The binder covers a surface of Pseudomonas elongation factor Tu made mostly of β-strands, where aromatic and small side chains lie among charged ones, with acidic loop residues at one edge. The binder is a nanobody (VHH), and both chains are numbered sequentially as shown, without an antibody numbering scheme.

Target, possibly a single domain of the protein: MMIIALLLDGTPRNGVERGQVLAKPGTINAYSRFEAQIYLIPHEEGGRLSPIHEGWKSQFFFRTLDVTGTCELSSRVQMVEPGQHATVTVTLIAPIAMQPELRFAIREAGRTVGAGVVTRPLS

Starting nanobody: QVQLQESGGGLVQAGGSLRLSCAASGNISSLLGMGWYRQAPGKEREFVAAIITYDSTNYADSVKGRFTISRDNAKNTVYLQMNSLKPEDTAVYYCASGFRRYWGQGTQVTVSS

Predicted structure:
Amino acid sequence: MMIIALLLDGTPRNGVERGQVLAKPGTINAYSRFEAQIYLIPHEEGGRLSPIHEGWKSQFFFRTLDVTGTCELSSRVQMVEPGQHATVTVTLIAPIAMQPELRFAIREAGRTVGAGVVTRPLS
Amino acid sequence: QVQLQESGGGLVQAGGSLRLSCAASGNISSLLGMGWYRQAPGKEREFVAAIITYDSTNYADSVKGRFTISRDNAKNTVYLQMNSLKPEDTAVYYCASGFRRYWGQGTQVTVSS
């Protein structure tokens, strides 16, 4: 299996987003949709005052790059309160190289309001 | 299961410094972030500082500029450097993982005037 190297220093190349990870084919692929476990930081700890709901949009920070994404909650979950953990599905506006266990931050206007870990890349 | 062990507490004069350590062991998948909380006698436990994925940090307003949280990933250890200590900082300091999901037993910090 051949390792395909891509630049990660923030200098974009044709078809490669800043912050994309170098990976060999078939081991680490780029995905825009994934399942994750997240923690929503409460306001007294520097996070949000209000819960999040189905369709919540935020910035998902992977390694060096913020990417806009939308959260889908489970059909049995109406909202996630600050201070709670939840399993969510995220759809990003651009693909990110990822595998299970990849950690990310969730940010609003440059402020970290949550954290998560990829549990299952989807598509 | 995550186990957290604090160390570094003690008695210090106002204006002095202490460095707290919190070593984590066990299931790493529960370590989305680590932080410090404190509880003075007769008061509720309050947030002090946290370090999150990619070394993003948050601080309580009362400690901002005086305390610094940092992490050594090779040792699974988080540090709280506490400078310019005041008597008001006297408390039991607790390490927490997952933002209050797992707790250590605490370490006493006493700041004398």
């Amino acid at each position: 299996m051949m390792i395909i190297a891509l630049l990660l220093d923030g200098t974009p190349r044709n078809g490669v987003e800043r912050g994309q990870v170098l990976a060999k084919p078939g081991t680490i692929n780029a995905y825009s949709r994934f399942e994750a476990q997240i923690y929503l930081i409460p306001h007294e700890e520097g996070g949000r005052l209000s819960p999040i709901h189905e369709g919540w949009k935020s910035q998902f920070f992977f390694r060096t790059l913020d990417v806009t994404g939308t959260c889908e909650l489970s059909s049995r979950v109406q909202m996630v309160e600050p201070g709670q953990h939840a399993t969510v599905t995220v759809t990003l506006i651009a693909p990110i190289a990822m595998q299970p266990e990849l950690r990310f931050a969730i940010r609003e206007a440059g402020r970290t309001v949550g954290a998560g870990v990829v549990t299952r890349p989807l598509s | 299961q995550v186990q957290l062990q604090e160390s570094g507490g003690g008695l210090v004069q106002a204006g002095g410094s202490l460095r707290l350590s919190c070593a984590a062991s066990g299931n790493i998948s529960s370590l989305l972030g680590m932080g410090w909380y404190r509880q003075a006698p007769g008061k509720e436990r309050e947030f002090v500082a946290a370090i999150i994925t990619y070394d993003s940090t948050n601080y309580a307003d009362s400690v901002k500029g005086r305390f610094t949280i940092s992490r050594d990933n090779a040792k699974n250890t988080v540090y709280l450097q506490m400078n310019s200590l005041k008597p008001e900082d006297t408390a039991v300091y607790y390490c927490a993982s997952g933002f209050r999901r797992y707790w250590g037993q605490g370490t006493q910090v006493t700041v004398s005037s």

Every structure and outcome described here is computed, and none has been checked by experiment. In the starting model, the binder's CDR1 lies by target R103 and A115–V117, and CDR2 reaches F61–R63, R103, F104 and T112. CDR3 meets Y39, H85, E44 and E45, and the framework also touches E45. Each mutant is compared with the parent, the best design up to that point. Mutations are always in the binder.

## Mutant 1: L31F

L31F in CDR1 leaves predicted binding about the same and is not kept. Like leucine, phenylalanine only grazes target R103, so the ring finds little new surface. Elsewhere, binder F99 gains contact with target A115, while binder R100 loses its salt bridge to target E44.

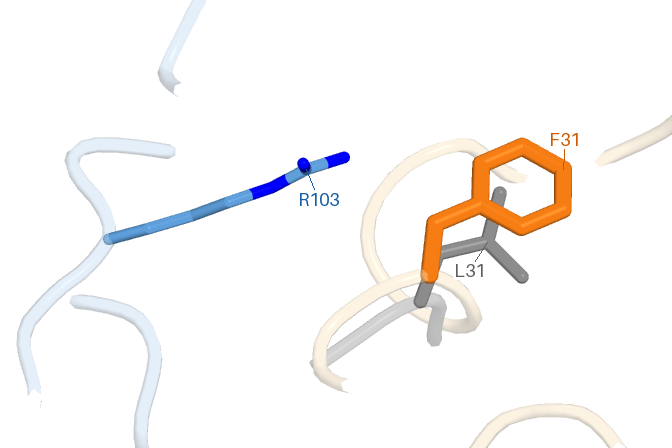
L31F near target R103, with the old binder laid onto the new pose; close-ups show the old side chain in gray, the new in orange and target residues in blue. The close-ups each come from a single predicted structure, whose polar contacts are dashed; the description keeps to bonds found in a majority of the models.

## Mutant 2: G98V

With G98V in CDR3, the modelled interaction is essentially unchanged, and glycine stays. Glycine brushes target Y39 and H85, whereas valine rests against Y39, and binder L32 now meets target R103. The added packing brings no evident benefit.

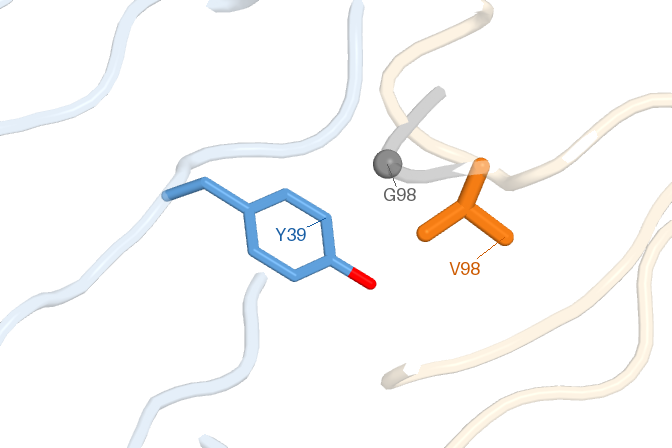
G98V beside target Y39.

## Mutant 3: L31N

L31N gives neither a predicted gain nor a loss and is set aside. Leucine's glancing contact with target R103 becomes a hydrogen bond from the asparagine's main chain. A polar residue serves about as well as a hydrophobic one, suggesting that this side chain contributes little.

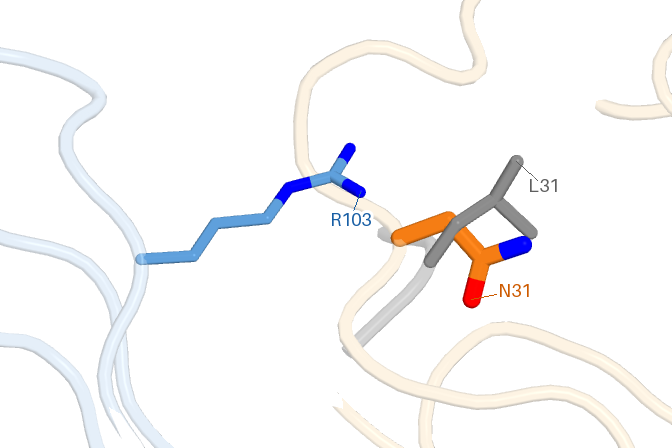
L31N beside target R103.

## Mutant 4: S29N

The CDR1 mutant S29N is predicted to bind about as tightly as the parent, which is retained. Serine skims target E101 and R103, and asparagine makes a main-chain hydrogen bond to R103. Again, such a bond appears without a clear advantage.

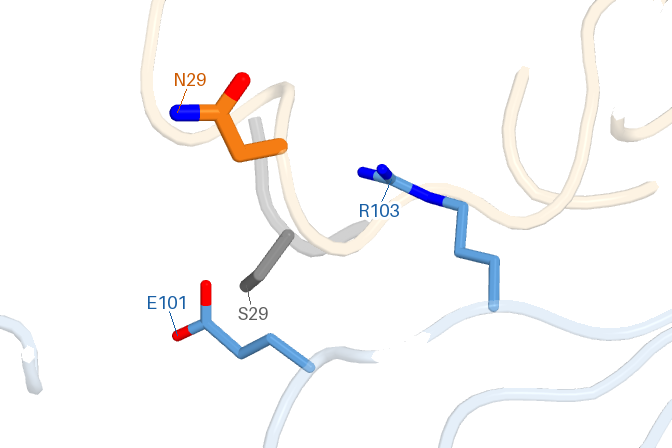
S29N near target E101 and R103, with the old binder laid onto the new pose.

## Mutant 5: T53V

T53V in CDR2 makes the modelled interaction stronger, and this mutant becomes the parent. Threonine lies against target R103 and F104, while valine lies against R103 and A105. The two side chains have nearly the same shape, but valine has a methyl in place of the hydroxyl. That hydroxyl makes no hydrogen bond to the target, so a fully nonpolar group probably suits this spot better.

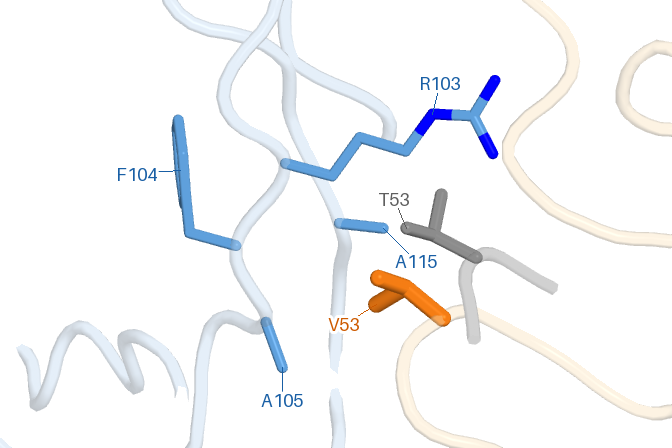
T53V among target R103, F104, A105 and A115.

## Mutant 6: M34I

Predicted binding holds level with M34I in CDR1, and the mutation is dropped. Neither residue has a lasting contact with the target. The nanobody settles differently, and its I52 and V53 lose contact with target T112 and R103, respectively, at no apparent cost.

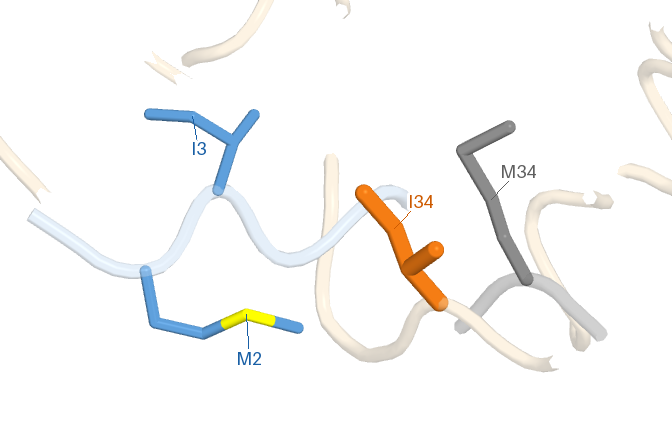
M34I with target M2 and I3.

## Mutant 7: G98E

G98E makes no appreciable difference to the modelled interaction and is not adopted. Glutamate, like glycine in this parent, only brushes target H85. Its charge forms no salt bridge with the target, consistent with a tolerant position at the rim of the site.

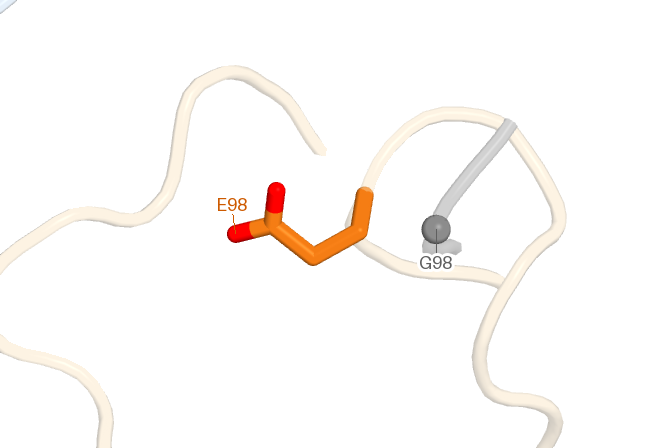
G98E, with no target residue close enough to be drawn.

## Mutant 8: D55L

D55L in CDR2 yields a poorer predicted binder, so aspartate stays. Neither side chain touches the target consistently, but the nanobody is repositioned and its L31 gains a main-chain hydrogen bond to target R103. The contacts do not explain the loss. Aspartate often stabilizes tight turns and may help shape CDR2.

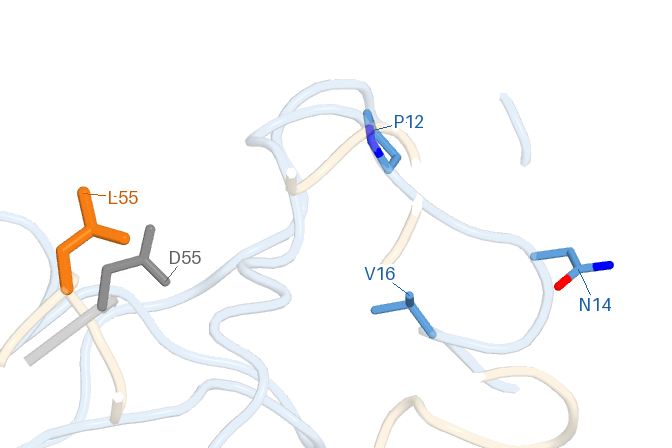
D55L with target P12, N14 and V16.

## Mutant 9: S30A

The CDR1 mutant S30A matches the parent in predicted binding and goes no further. Serine and alanine both have only marginal contact with target R103, so the hydroxyl appears dispensable.

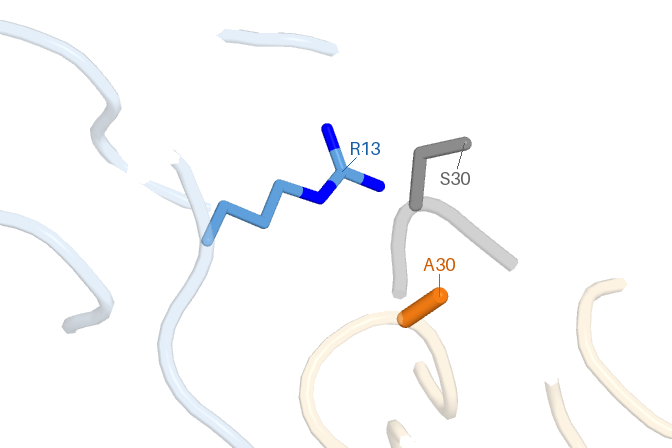
S30A with target R13.

## Mutant 10: L31I

For L31I, the modelled interaction is about as strong as before, and leucine is retained. A light touch on target R103 gives way to a main-chain hydrogen bond. Aromatic, polar and β-branched replacements have now all proved neutral here.

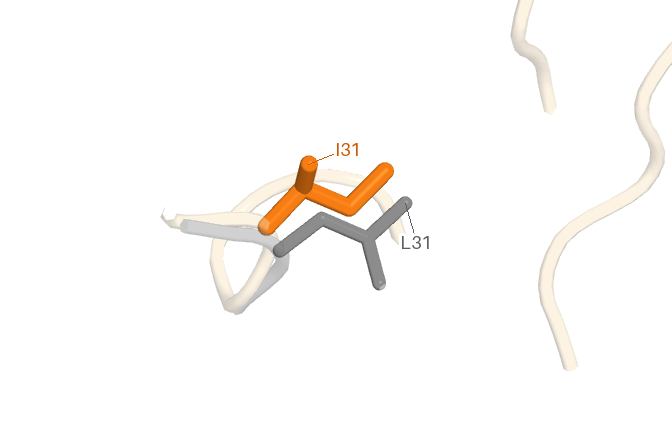
L31I, with no target residue near enough to show.

## Mutant 11: S29K

S29K has little effect on predicted binding and is left out. In the current parent, serine already hydrogen-bonds to target R103 through its main chain, and lysine does the same. Such a bond needs no particular side chain, which may explain the tolerance.

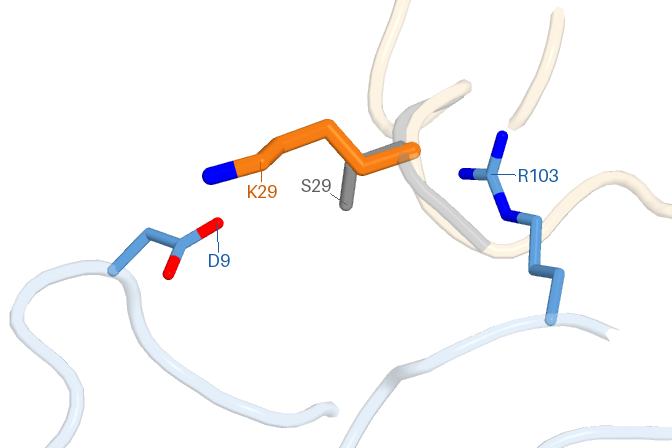
S29K with target D9 and R103, the old binder laid onto the new pose.

## Mutant 12: G33Q

G33Q in CDR1 is predicted to bind more tightly and joins T53V in the parent. Neither glycine nor glutamine has a persistent target contact. Binder L31 gains a main-chain hydrogen bond to target R103, and binder V53 loses contact with that arginine. The same bond appears in neutral and weaker mutants, so the contacts do not account for the gain. Replacing a flexible glycine may steady the loop.

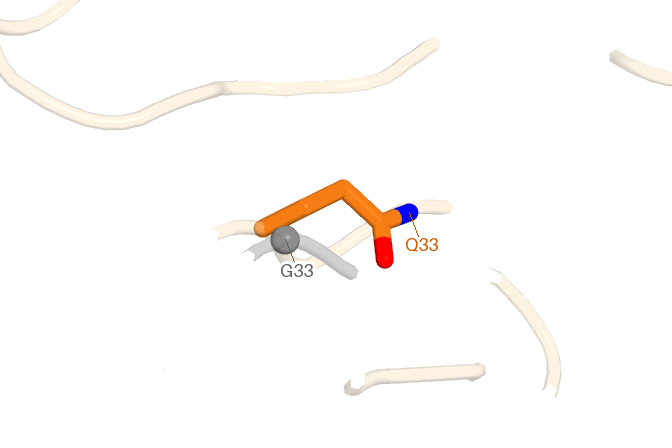
G33Q, with no target residue within drawing range.

## Mutant 13: L32T

The modelled interaction gets weaker with L32T in CDR1, and the mutation is discarded. Leucine spans target R103, A115 and G116, but the shorter, more polar threonine reaches only R103. Binder I52 also loses target I41, and binder N58 loses its packing against target E45. Alanine and glycine offer a low, exposed patch that probably needs a longer nonpolar side chain to cover it.

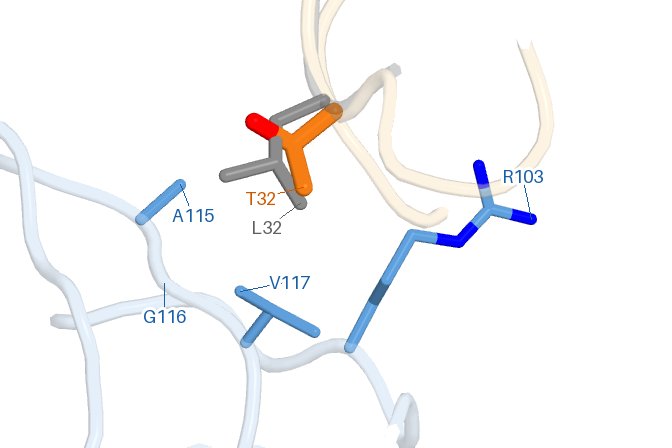
L32T beside target R103, A115, G116 and V117.

## Mutant 14: L32E

L32E brings a predicted loss and is not carried forward. Glutamate keeps leucine's contact with target R103 and adds a salt bridge to it, but gives up A115 and G116. The hydrogen bond from binder L31 to R103 also disappears, as does contact between binder Y54 and target F104. The charge pair apparently cannot make up for the lost nonpolar packing.

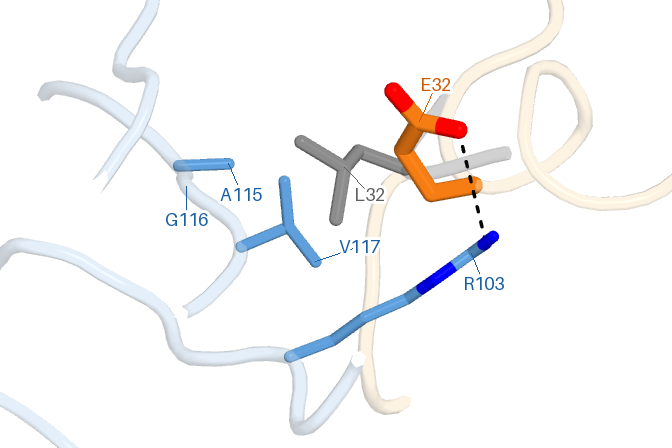
L32E beside target R103, A115, G116 and V117.

## Mutant 15: Y54S

Y54S in CDR2 is predicted to bind far more weakly, so tyrosine remains. Tyrosine nestles against target F61, F62, R63, R103 and F104 and hydrogen-bonds to the main chain of R63 and R103. Serine retains only the F61 contact.

Binder I28 and V53 pick up contact with target R103, and V53 with F104, while binder L31 loses its bond to R103 and binder F99 leaves target A115. Tyrosine appears to be an anchor, its ring filling space and placing a hydroxyl where serine cannot reach.

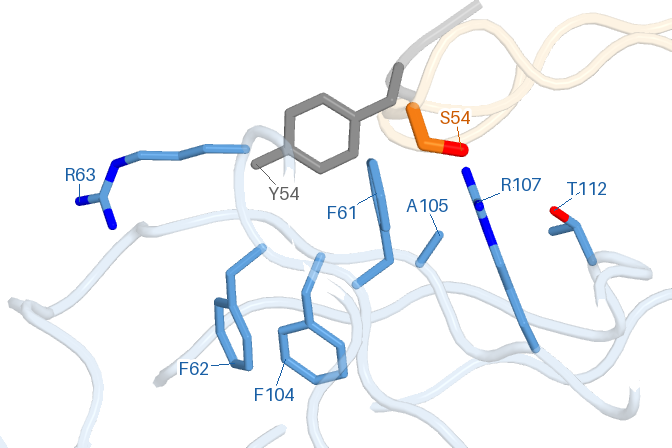
Y54S among target F61, F62, R63, F104, A105, R107 and T112.

## Mutant 16: L32I

L32I is a poorer predicted binder and is passed over. Isoleucine touches target R103, A115 and G116 just as leucine does. Elsewhere, binder S29 gains a main-chain hydrogen bond to R103, and binder I52 parts from target T112. The contacts at position 32 do not explain the result, but branching closer to the backbone may worsen the fit.

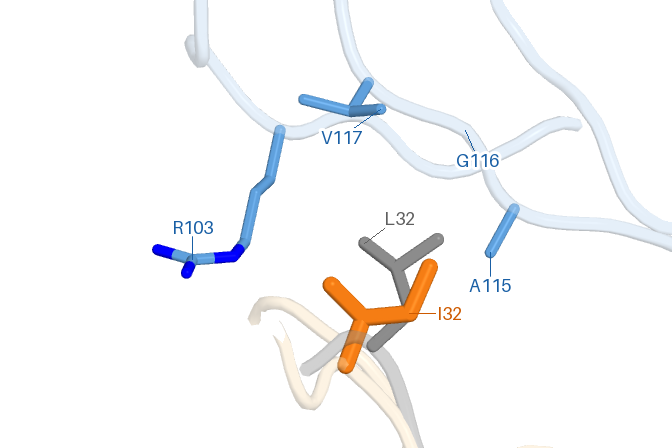
L32I beside target R103, A115, G116 and V117.

## Mutant 17: L32V

With L32V, the modelled interaction weakens, and the parent stands. Valine keeps leucine's contacts with target R103 and A115 but falls short of G116, while binder S56 gains packing against target T112. Together, the replacements suggest that position 32 depends on leucine's length and shape as well as its hydrophobicity.

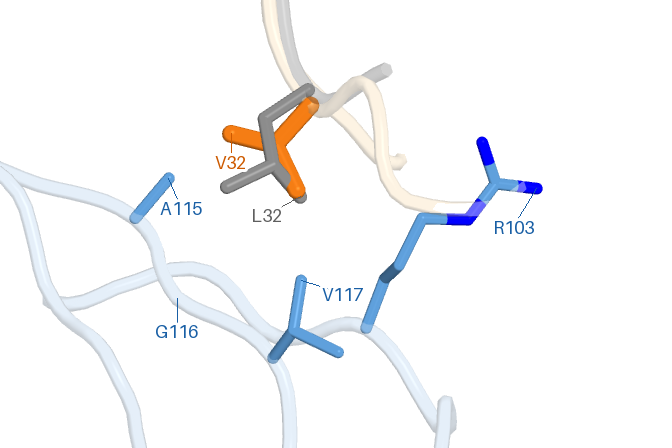
L32V beside target R103, A115, G116 and V117.

## Mutant 18: S56N

S56N in CDR2 gives a predicted gain and is kept. Asparagine preserves serine's hydrogen bond to target T112 and also packs against that residue. Binder N58 gains a hydrogen bond to the T112 main chain, and binder V53 regains target R103 and F104.

In exchange, binder I52 loses target I41, and binder Y54 loses both its F104 contact and its bond to the R63 main chain. The larger polar side chain probably seats CDR2 more closely against T112.

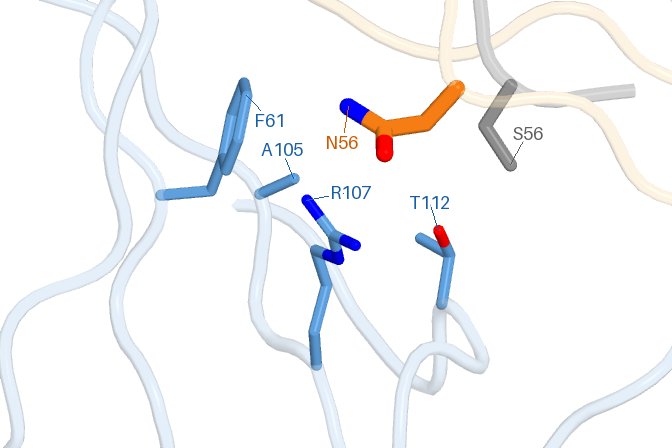
S56N among target F61, A105, R107 and T112.

## What the target favors

The best design carries G33Q, T53V and S56N. It is a much better predicted binder than the starting nanobody, and its interface is modelled with confidence.

Final nanobody: QVQLQESGGGLVQAGGSLRLSCAASGNISSLLQMGWYRQAPGKEREFVAAIIVYDNTNYADSVKGRFTISRDNAKNTVYLQMNSLKPEDTAVYYCASGFRRYWGQGTQVTVSS

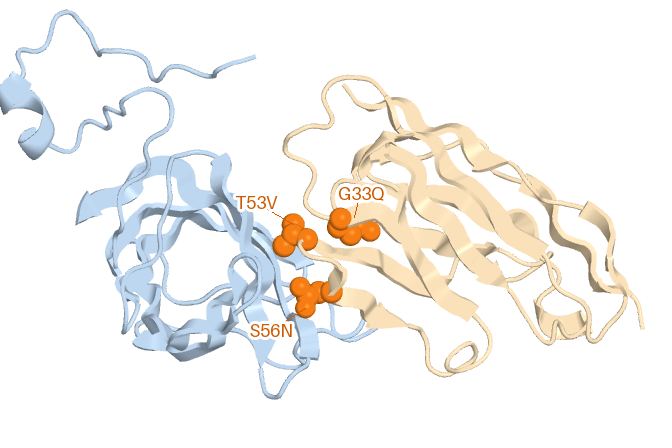
The final complex, with the target in pale blue, the binder in pale orange and side chains that differ from the start as orange spheres.

The predictions favor an interface built around target R103 and the surface beside it. Binder position 54 suits tyrosine, which lies against target F61–R63 and R103 and bonds to the R103 main chain. Position 32 prefers leucine, covering target R103, A115 and G116. Position 53 does better with nonpolar valine than threonine against target R103–A105, and position 56 with asparagine than serine at target T112. Glutamine at 33 and aspartate at 55 are also favored, probably for indirect reasons.

In the final model, binder Y37, F47, N58 and R100 engage target E45, binder F99 meets target Y39, I41 and A115, and binder I52 rests on target T112. These positions are not mutated, so their importance is untested. Binder positions 29, 30, 31, 34 and 98 tolerate the replacements tried without a clear predicted benefit.

The predictions argue most strongly against shrinking Y54 to serine. They also disfavor shortening, β-branching or charging L32, even for a salt bridge to target R103, and replacing D55 with leucine.